# An antibody Fv against Lactococcus Spx

The surface this binder covers on Spx, a transcriptional regulator from Lactococcus, is a patch of helices and adjoining loops, where hydrophobic side chains lie among threonines and charged residues. All structures and binding effects described here are computed predictions, and none has been measured.

Target sequence: MMIKIYSFAEVNRRTKQARAWLLEHDLQHQMITKDNLTLDILKKILIVSDNGFDDVLISEQRTKIYKKMKSVTKMTTMQLFEKILENPKLLKEPIIFDDNKMLTGYNSEEIRKFLPRDRKK

Starting Fv: VH: EVQLVQSGAEVKKPGESLKISCKGSGYTFTYSAIGWVRQMPGKGLEWMGIIWSVDSDKRYSPSFQGQVTISADKSISTAYLQWSSLKASDTAMYYCARTKFIDGLYDFWGQGTLVTVSS VL: DIVMTQSPDSLAVSLGERATINCKSSQSLDSFNGKINVLAWYQQKPGQPPKLLIYWGDIRDSGVPDRFSGSGSGTDFTLTISSLQAEDVAVYYCQQQRYAPYTFGQGTKVEIK

A model of the two together, with the target as the first chain:
Amino acid sequence: MMIKIYSFAEVNRRTKQARAWLLEHDLQHQMITKDNLTLDILKKILIVSDNGFDDVLISEQRTKIYKKMKSVTKMTTMQLFEKILENPKLLKEPIIFDDNKMLTGYNSEEIRKFLPRDRKK
Amino acid sequence: EVQLVQSGAEVKKPGESLKISCKGSGYTFTYSAIGWVRQMPGKGLEWMGIIWSVDSDKRYSPSFQGQVTISADKSISTAYLQWSSLKASDTAMYYCARTKFIDGLYDFWGQGTLVTVSS
Amino acid sequence: DIVMTQSPDSLAVSLGERATINCKSSQSLDSFNGKINVLAWYQQKPGQPPKLLIYWGDIRDSGVPDRFSGSGSGTDFTLTISSLQAEDVAVYYCQQQRYAPYTFGQGTKVEIK
Repeated sequence: MMIKIYSFAEVNRRTKQARAWLLEHDLQHQMITKDNLTLDILKKILIVSDNGFDDVLISEQRTKIYKKMKSVTKMTTMQLFEKILENPKLLKEPIIFDDNKMLTGYNSEEIRKFLPRDRKK
Repeated sequence: EVQLVQSGAEVKKPGESLKISCKGSGYTFTYSAIGWVRQMPGKGLEWMGIIWSVDSDKRYSPSFQGQVTISADKSISTAYLQWSSLKASDTAMYYCARTKFIDGLYDFWGQGTLVTVSS
Repeated sequence: DIVMTQSPDSLAVSLGERATINCKSSQSLDSFNGKINVLAWYQQKPGQPPKLLIYWGDIRDSGVPDRFSGSGSGTDFTLTISSLQAEDVAVYYCQQQRYAPYTFGQGTKVEIK
């Protein structure tokens, strides 16, 4: 499975930690930034999420974007996809995912779920 | 773990009022909505309406507009369905369900509340 | 309102055989130029609440066995059970989330032949 990391920009500290961990464990990955986030990628992220948008959206209290999107929960899912594609800052970073699972942020224990079965302890 | 726990079965007479509840846990209640679905004995699923708990905005199916009231108290993660005057035709199973995302797609359902209205 | 019509109303299928349920919407359920079809399938076993099986037309929800698949687009959709198991005896419902009210089909009862 190809591991992918979404980050708004690659300079994020937690994103660098996640990339370093994957490289240290010989796990190839593909970067996705604000410049190449697509509907297909966003769809895949939501498919593997456990709690949908609750897992992937930034806190409502954190951004000027939230003030403009105060009624985000009144949108349809399709309308919210449109808003995220227009405003990728709405997503947490990093989002690490493959075809089956995801992790937001960096956690040295949780990221181990991306190890191949024969290397999991 | 995501759970929706509904209030217990009710046996009522026509003309009585009723308010049933649906309490959510294991997720952020204000990021999703609660839908209500009726199932009459031996019949299919009927969408009744939805409430967005963040601001109590709601939308009803035209068939149920004016027949029931949907409400929520986000401080206790609870949605409600209520009748001011029950009819025998209100006899049914009533389910609450949480939206998977933010519209009427439901990934977790309550156990149902059986409401029986008879003379 | 979008009317959802299922066929057949009931279906009897032998164990291990293929079951096919059709759902037709009165309006297109396409979004993003057909990249997403805003349609779900639910399973309801006797005495139980409904359970989500398929969403966005063809995406299996977590923990749903591979024998369940969704297909179709626009106004015509299909739920397929590739090899019917005893535990698959249930009523199956389609539902659209394109426009409120978020209507259900009338249901299709699947039984062992």

Numbering runs sequentially along each chain, with no antibody scheme. Binder residues are marked HC (heavy chain) or LC (light chain), and unmarked residues belong to the target. Each round compares one mutation with the incumbent, the best design so far, which is initially the starting Fv.

## Round 1: LC Y55M

What does methionine do in place of the framework residue LC Y55?

It is expected to hurt badly, and the incumbent stays. The tyrosine only grazes I47, yet the mutant cannot be placed reliably on the target. So slight a contact does not explain the loss. The ring may instead support the neighboring binding loops.

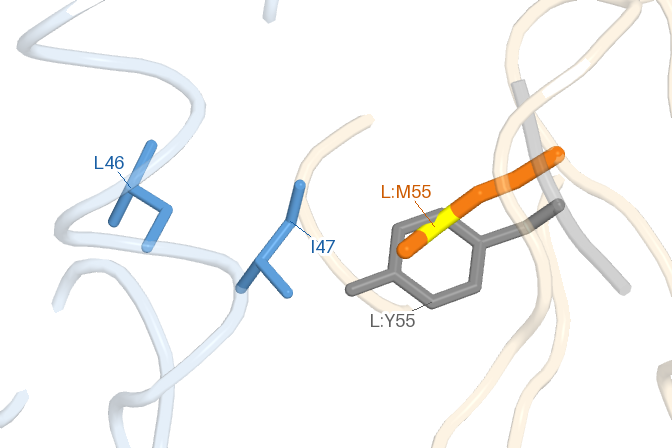
LC Y55M near L46 and I47, with the old side chain gray, the new one orange and target residues blue. Each close-up shows one of several predicted models, with close polar atoms joined by dashes; the text counts only contacts that most of the models share.

## Round 2: LC F32Y

How does a hydroxyl on LC F32, in CDR-L1, affect the design?

The mutant is expected to be a far weaker binder and is dropped. The phenylalanine lies against L39, M78, F81 and E82, a mostly nonpolar helical surface. Tyrosine yields no trustworthy model of the complex, perhaps because its hydroxyl lacks room or a hydrogen-bond partner.

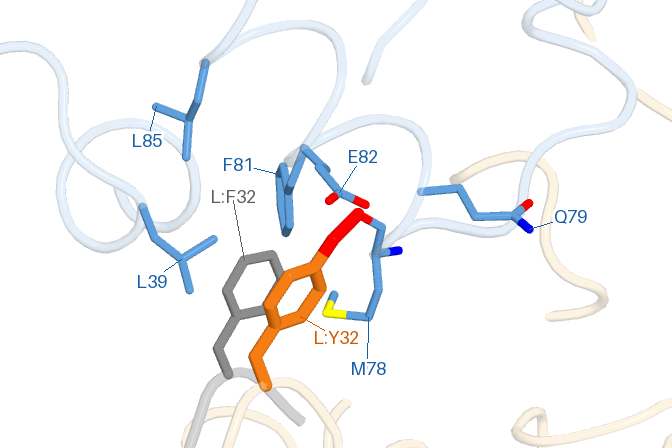
LC F32Y with L39, M78, F81 and E82.

## Round 3: HC D103Q

What happens when HC D103, in CDR-H3, becomes glutamine?

The modelled interaction gets much weaker, so aspartate stays. It rests against T77 and hydrogen-bonds to both its backbone and its side chain. With glutamine the binding position is uncertain. A longer, neutral side chain probably cannot reproduce that close polar fit.

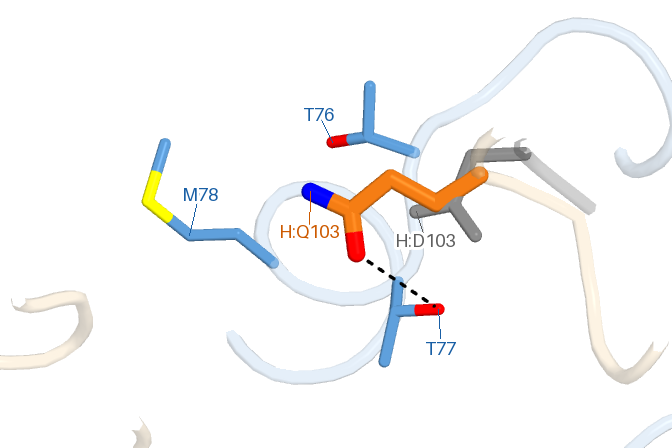
HC D103Q beside T76, T77 and M78.

## Round 4: LC W56Y

How does tyrosine compare with LC W56 in CDR-L2?

It underperforms in silico by a wide margin and is discarded. Tryptophan spans K43, I47, M78 and F81, bridging two helical segments. The mutant has no dependable bound arrangement, and a likely reason is that a single ring covers too little of this surface.

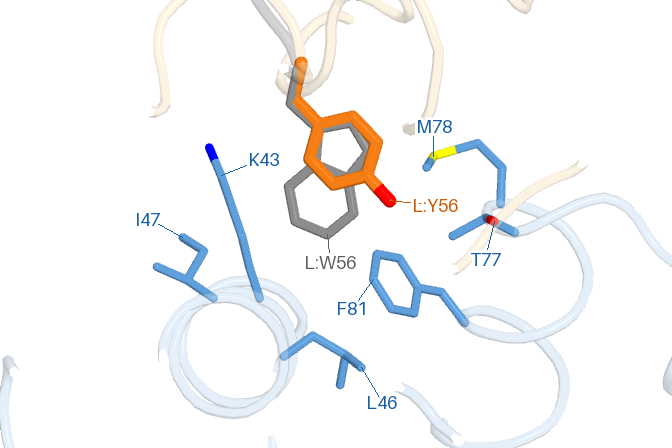
LC W56Y, laid onto the earlier design's pose, with K43, I47, M78 and F81.

## Round 5: HC F101W

What comes of enlarging HC F101, in CDR-H3, to tryptophan?

The result is far inferior by the score, and the incumbent stands. Phenylalanine nestles among L46, G52, F53 and T77, where glycine's lack of a side chain can let a ring approach the backbone. The prediction cannot settle on a complex with tryptophan, which suggests a snug site.

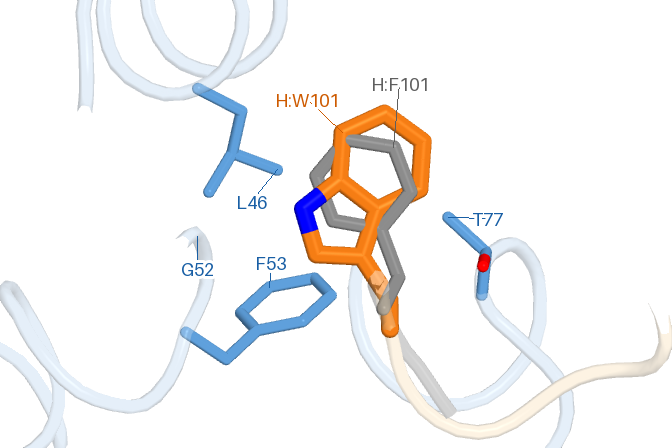
HC F101W among L46, G52, F53 and T77.

## Round 6: HC I102P

How does the design respond to proline at HC I102, in CDR-H3?

Proline is expected to hurt severely and is rejected. Isoleucine contacts M75, T76, T77 and L80, where a target loop runs into a helix. No credible complex emerges for the mutant. Proline restricts the backbone and removes its amide hydrogen, either of which could disturb CDR-H3.

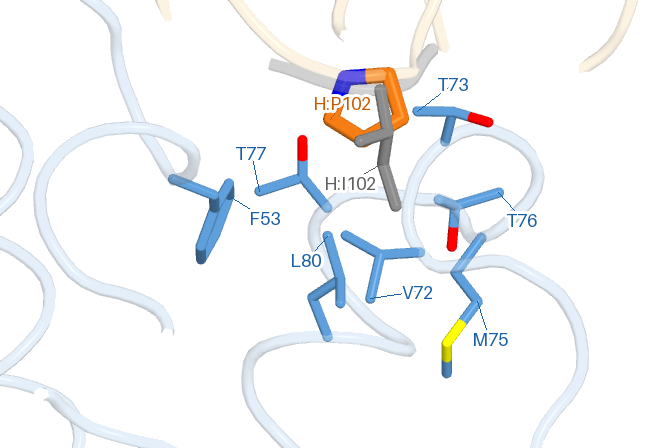
HC I102P near M75, T76, T77 and L80.

## Round 7: LC W56F

What if LC W56 becomes phenylalanine?

Again the modelled interaction gets far weaker, and tryptophan is kept. The contacts with K43, I47, M78 and F81 give way to an unresolved binding mode. Since phenylalanine has no hydroxyl, tyrosine's polarity is unlikely to be the whole explanation for round 4. Both results point to the breadth of the indole ring.

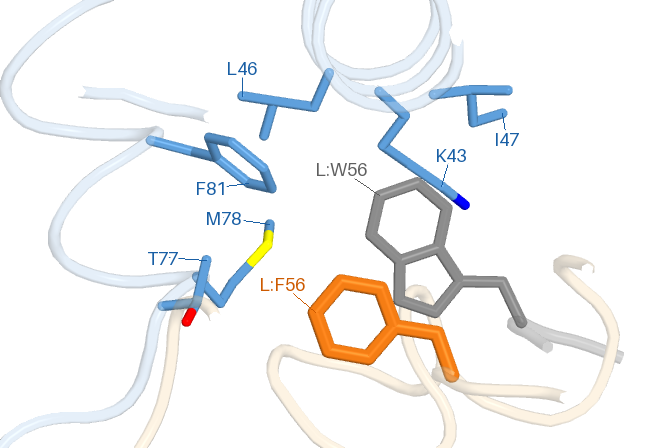
LC W56F with K43, I47, M78 and F81.

## Round 8: HC D103T

Where does threonine at HC D103 leave the design?

It is expected to be a much weaker binder, so nothing changes. Threonine is short and polar, but no reliable complex shows it taking over the hydrogen bonds to T77. Together with glutamine, it suggests that aspartate's charge and geometry matter beyond mere polarity.

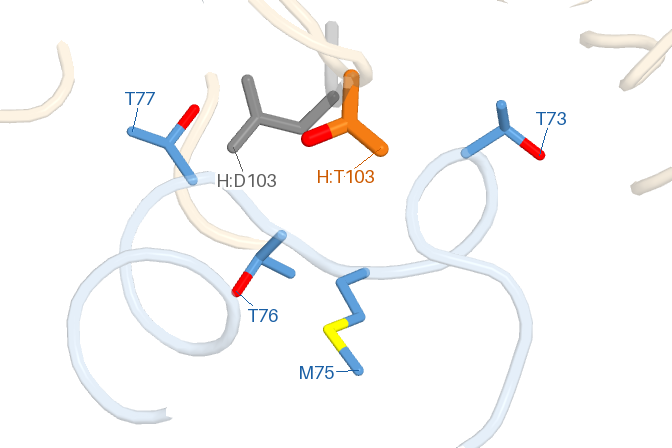
HC D103T beside T76 and T77.

## Round 9: LC Y55V

What is the effect of valine at LC Y55?

This mutant underperforms in silico and is set aside. Valine sits against I47, which tyrosine only brushed. Elsewhere, HC R98 gains hydrogen bonds to N51 and the D50 backbone, and HC K100 to the I47 backbone. However, HC W52 loses its packing against T73, and HC I102 its packing against T76 and T77.

These scattered changes suggest a shift of the whole interface, consistent with a supporting role for the tyrosine. New hydrogen bonds do not guarantee a better design.

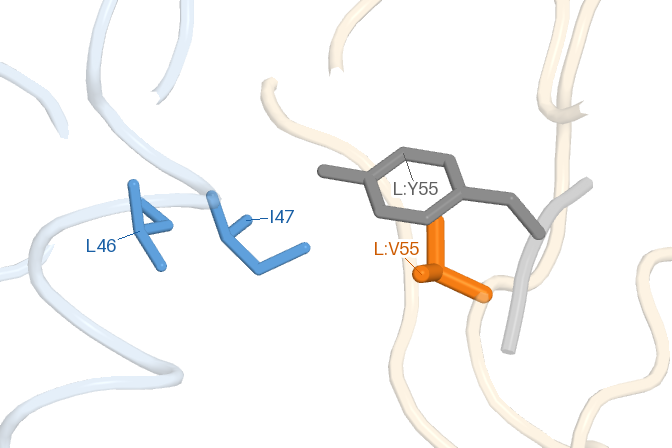
LC Y55V near L46 and I47.

## Round 10: LC F32G

What follows from reducing LC F32 to glycine?

The mutation is expected to hurt greatly and is not kept. It deletes the ring that covers L39, M78, F81 and E82, and the Fv's placement becomes doubtful. Lost hydrophobic contact is the likely cause, though a more flexible CDR-L1 may contribute.

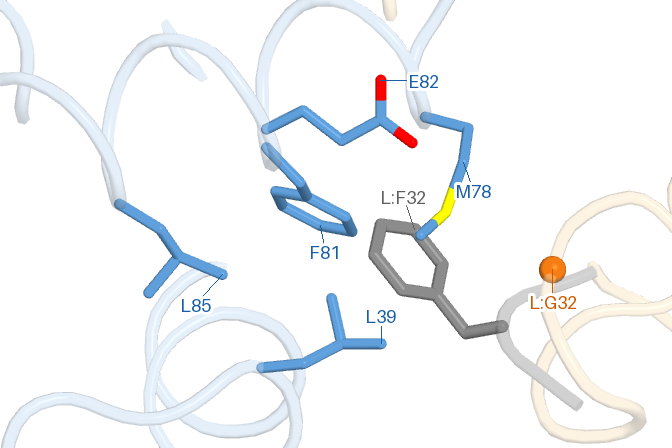
LC F32G with L39, M78, F81 and E82.

## Round 11: HC F101Y

How does tyrosine fare at HC F101?

By the score it is markedly inferior, and phenylalanine remains. Only a hydroxyl is added to the ring that meets L46, G52, F53 and T77, yet no convincing complex results. As with tryptophan, the site seems to have little room for extra bulk or a polar group.

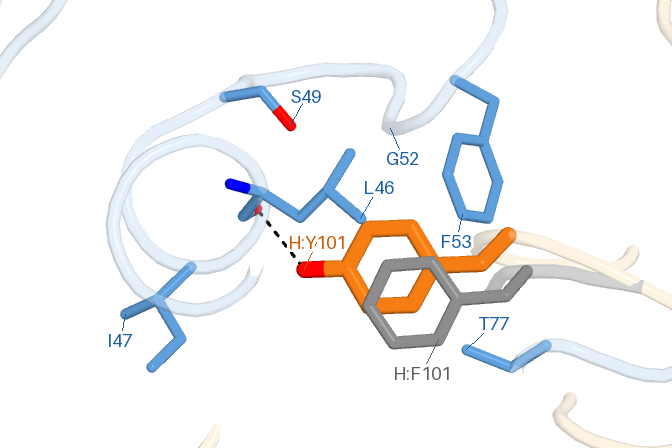
HC F101Y among L46, G52, F53 and T77.

## Round 12: HC I102F

What does an aromatic ring do at HC I102?

The modelled interaction gets drastically weaker, leaving the incumbent in place. Isoleucine fits along M75, T76, T77 and L80, whereas the mutant's position on the target is unclear. Phenylalanine is also hydrophobic, so crowding is a plausible explanation.

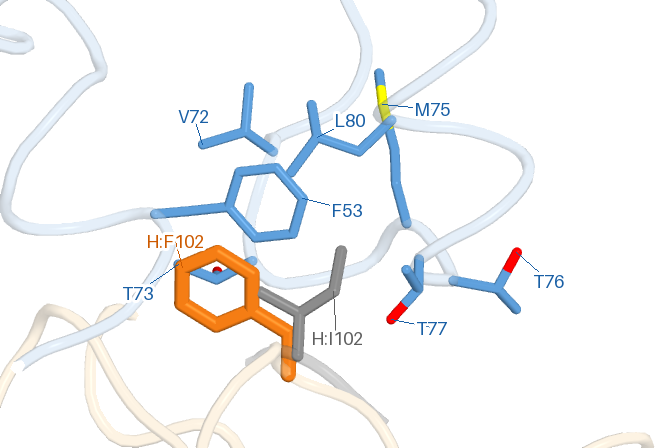
HC I102F near M75, T76, T77 and L80.

## Round 13: LC S31K

What happens when LC S31, in CDR-L1, becomes lysine?

The design is expected to be a far weaker binder, and lysine is dropped. Serine touches M78. Although the acidic E82 is nearby, no reliable model shows a salt bridge, or any other contact. A flexible, charged side chain may be a poor neighbor for the methionine.

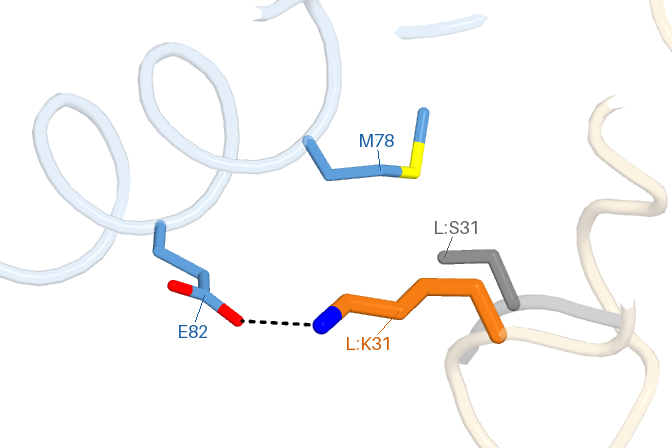
LC S31K beside M78 and E82.

## Round 14: LC S31Y

And what if LC S31 becomes tyrosine?

This design outperforms in silico and becomes the incumbent. Tyrosine keeps serine's contact with M78. Elsewhere, HC W52 loses its hydrogen bond to the T73 backbone, and HC I102 its contact with M75.

Those changes alone do not explain the gain. Aromatic rings often pair well with methionine, so tyrosine may cover M78 better than either serine or lysine.

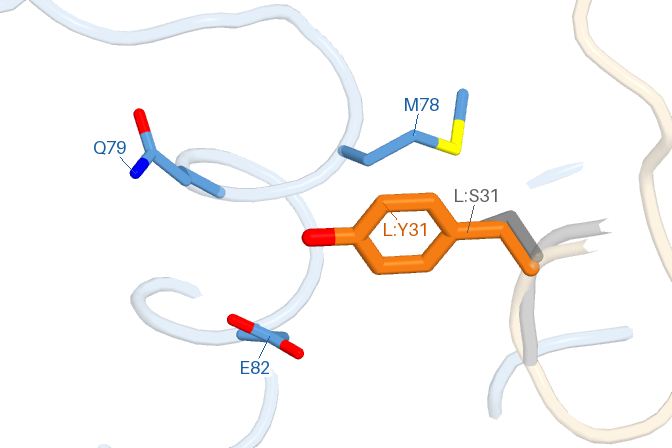
LC S31Y beside M78, Q79 and E82.

## Round 15: LC F32I

With LC S31Y carried forward, how does isoleucine do at LC F32?

It is expected to hurt heavily, so the incumbent keeps phenylalanine. Isoleucine is nonpolar too, but gives no dependable complex in place of the contacts with L39, M78, F81 and E82. Taken with tyrosine and glycine, this suggests that the site favors a flat ring with no polar tip.

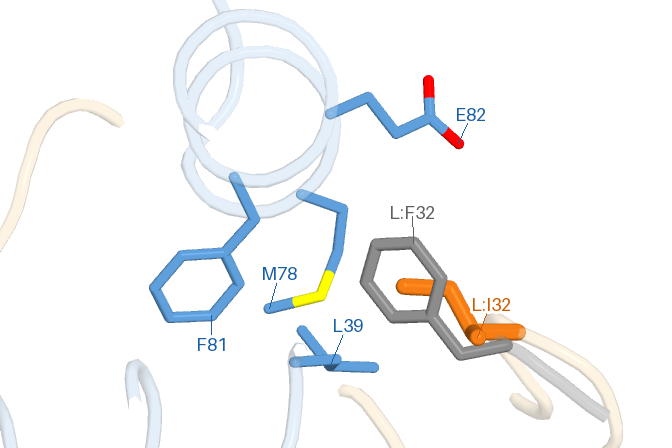
LC F32I with L39, M78, F81 and E82.

## Round 16: HC I102A

What comes of trimming HC I102 to alanine?

The modelled interaction gets stronger, and the mutation joins LC S31Y in the incumbent. Before this change, isoleucine touches F53 and L80, and its backbone hydrogen-bonds to T77. Alanine keeps F53 and the hydrogen bond, but trades L80 for T76. HC D55 also gains a salt bridge with K74, and LC I36 regains contact with L39.

A small side chain may let CDR-H3 settle more comfortably, without phenylalanine's bulk or proline's backbone constraint, though those two were tried before LC S31Y was added.

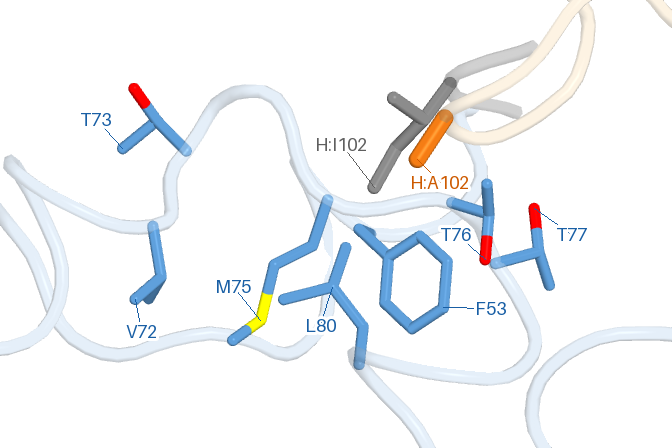
HC I102A near F53, T76, T77 and L80.

## The resulting design

The best design overall carries LC S31Y and HC I102A. It is expected to be a far stronger binder than the starting Fv, and its interface is predicted with confidence. In this model LC Y31 also touches and hydrogen-bonds to E82, which it did not do when first introduced.

Final Fv: VH: EVQLVQSGAEVKKPGESLKISCKGSGYTFTYSAIGWVRQMPGKGLEWMGIIWSVDSDKRYSPSFQGQVTISADKSISTAYLQWSSLKASDTAMYYCARTKFADGLYDFWGQGTLVTVSS VL: DIVMTQSPDSLAVSLGERATINCKSSQSLDYFNGKINVLAWYQQKPGQPPKLLIYWGDIRDSGVPDRFSGSGSGTDFTLTISSLQAEDVAVYYCQQQRYAPYTFGQGTKVEIK

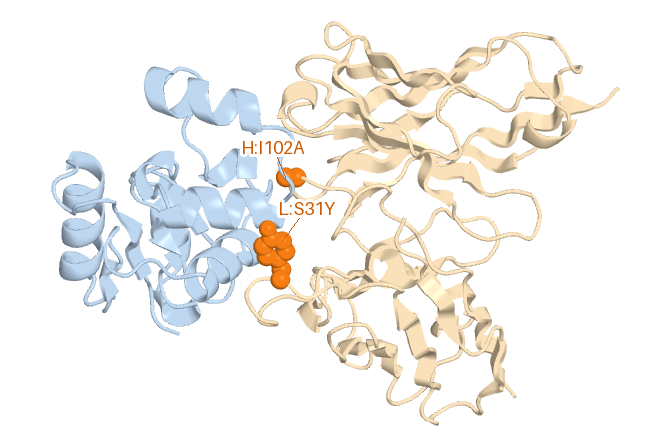
The whole final complex, with the target pale blue, the binder pale orange and the side chains that differ from the start as orange spheres.

## What does this target want from a binder?

The predictions favor well-fitted aromatic rings over the hydrophobic helical surface. LC F32 covers L39, M78 and F81, LC W56 stretches from K43 and I47 to M78 and F81, and HC F101 sits among L46, G52, F53 and T77. Even close relatives are expected to hurt badly at all three positions. Beside M78 and E82, tyrosine is favored at LC 31.

Around T77, the predictions favor precise hydrogen bonding and little bulk: aspartate at HC 103 and alanine at HC 102. At the edge, K74 meets HC W52, HC D55 and HC D57, while LC I36, LC V38 and LC I59 add nonpolar contacts, although none of these positions was varied.

The predictions argue against lysine at LC 31, proline or phenylalanine at HC 102, and glutamine or threonine at HC 103. They also favor leaving the framework residue LC Y55 alone, however little of the target it touches.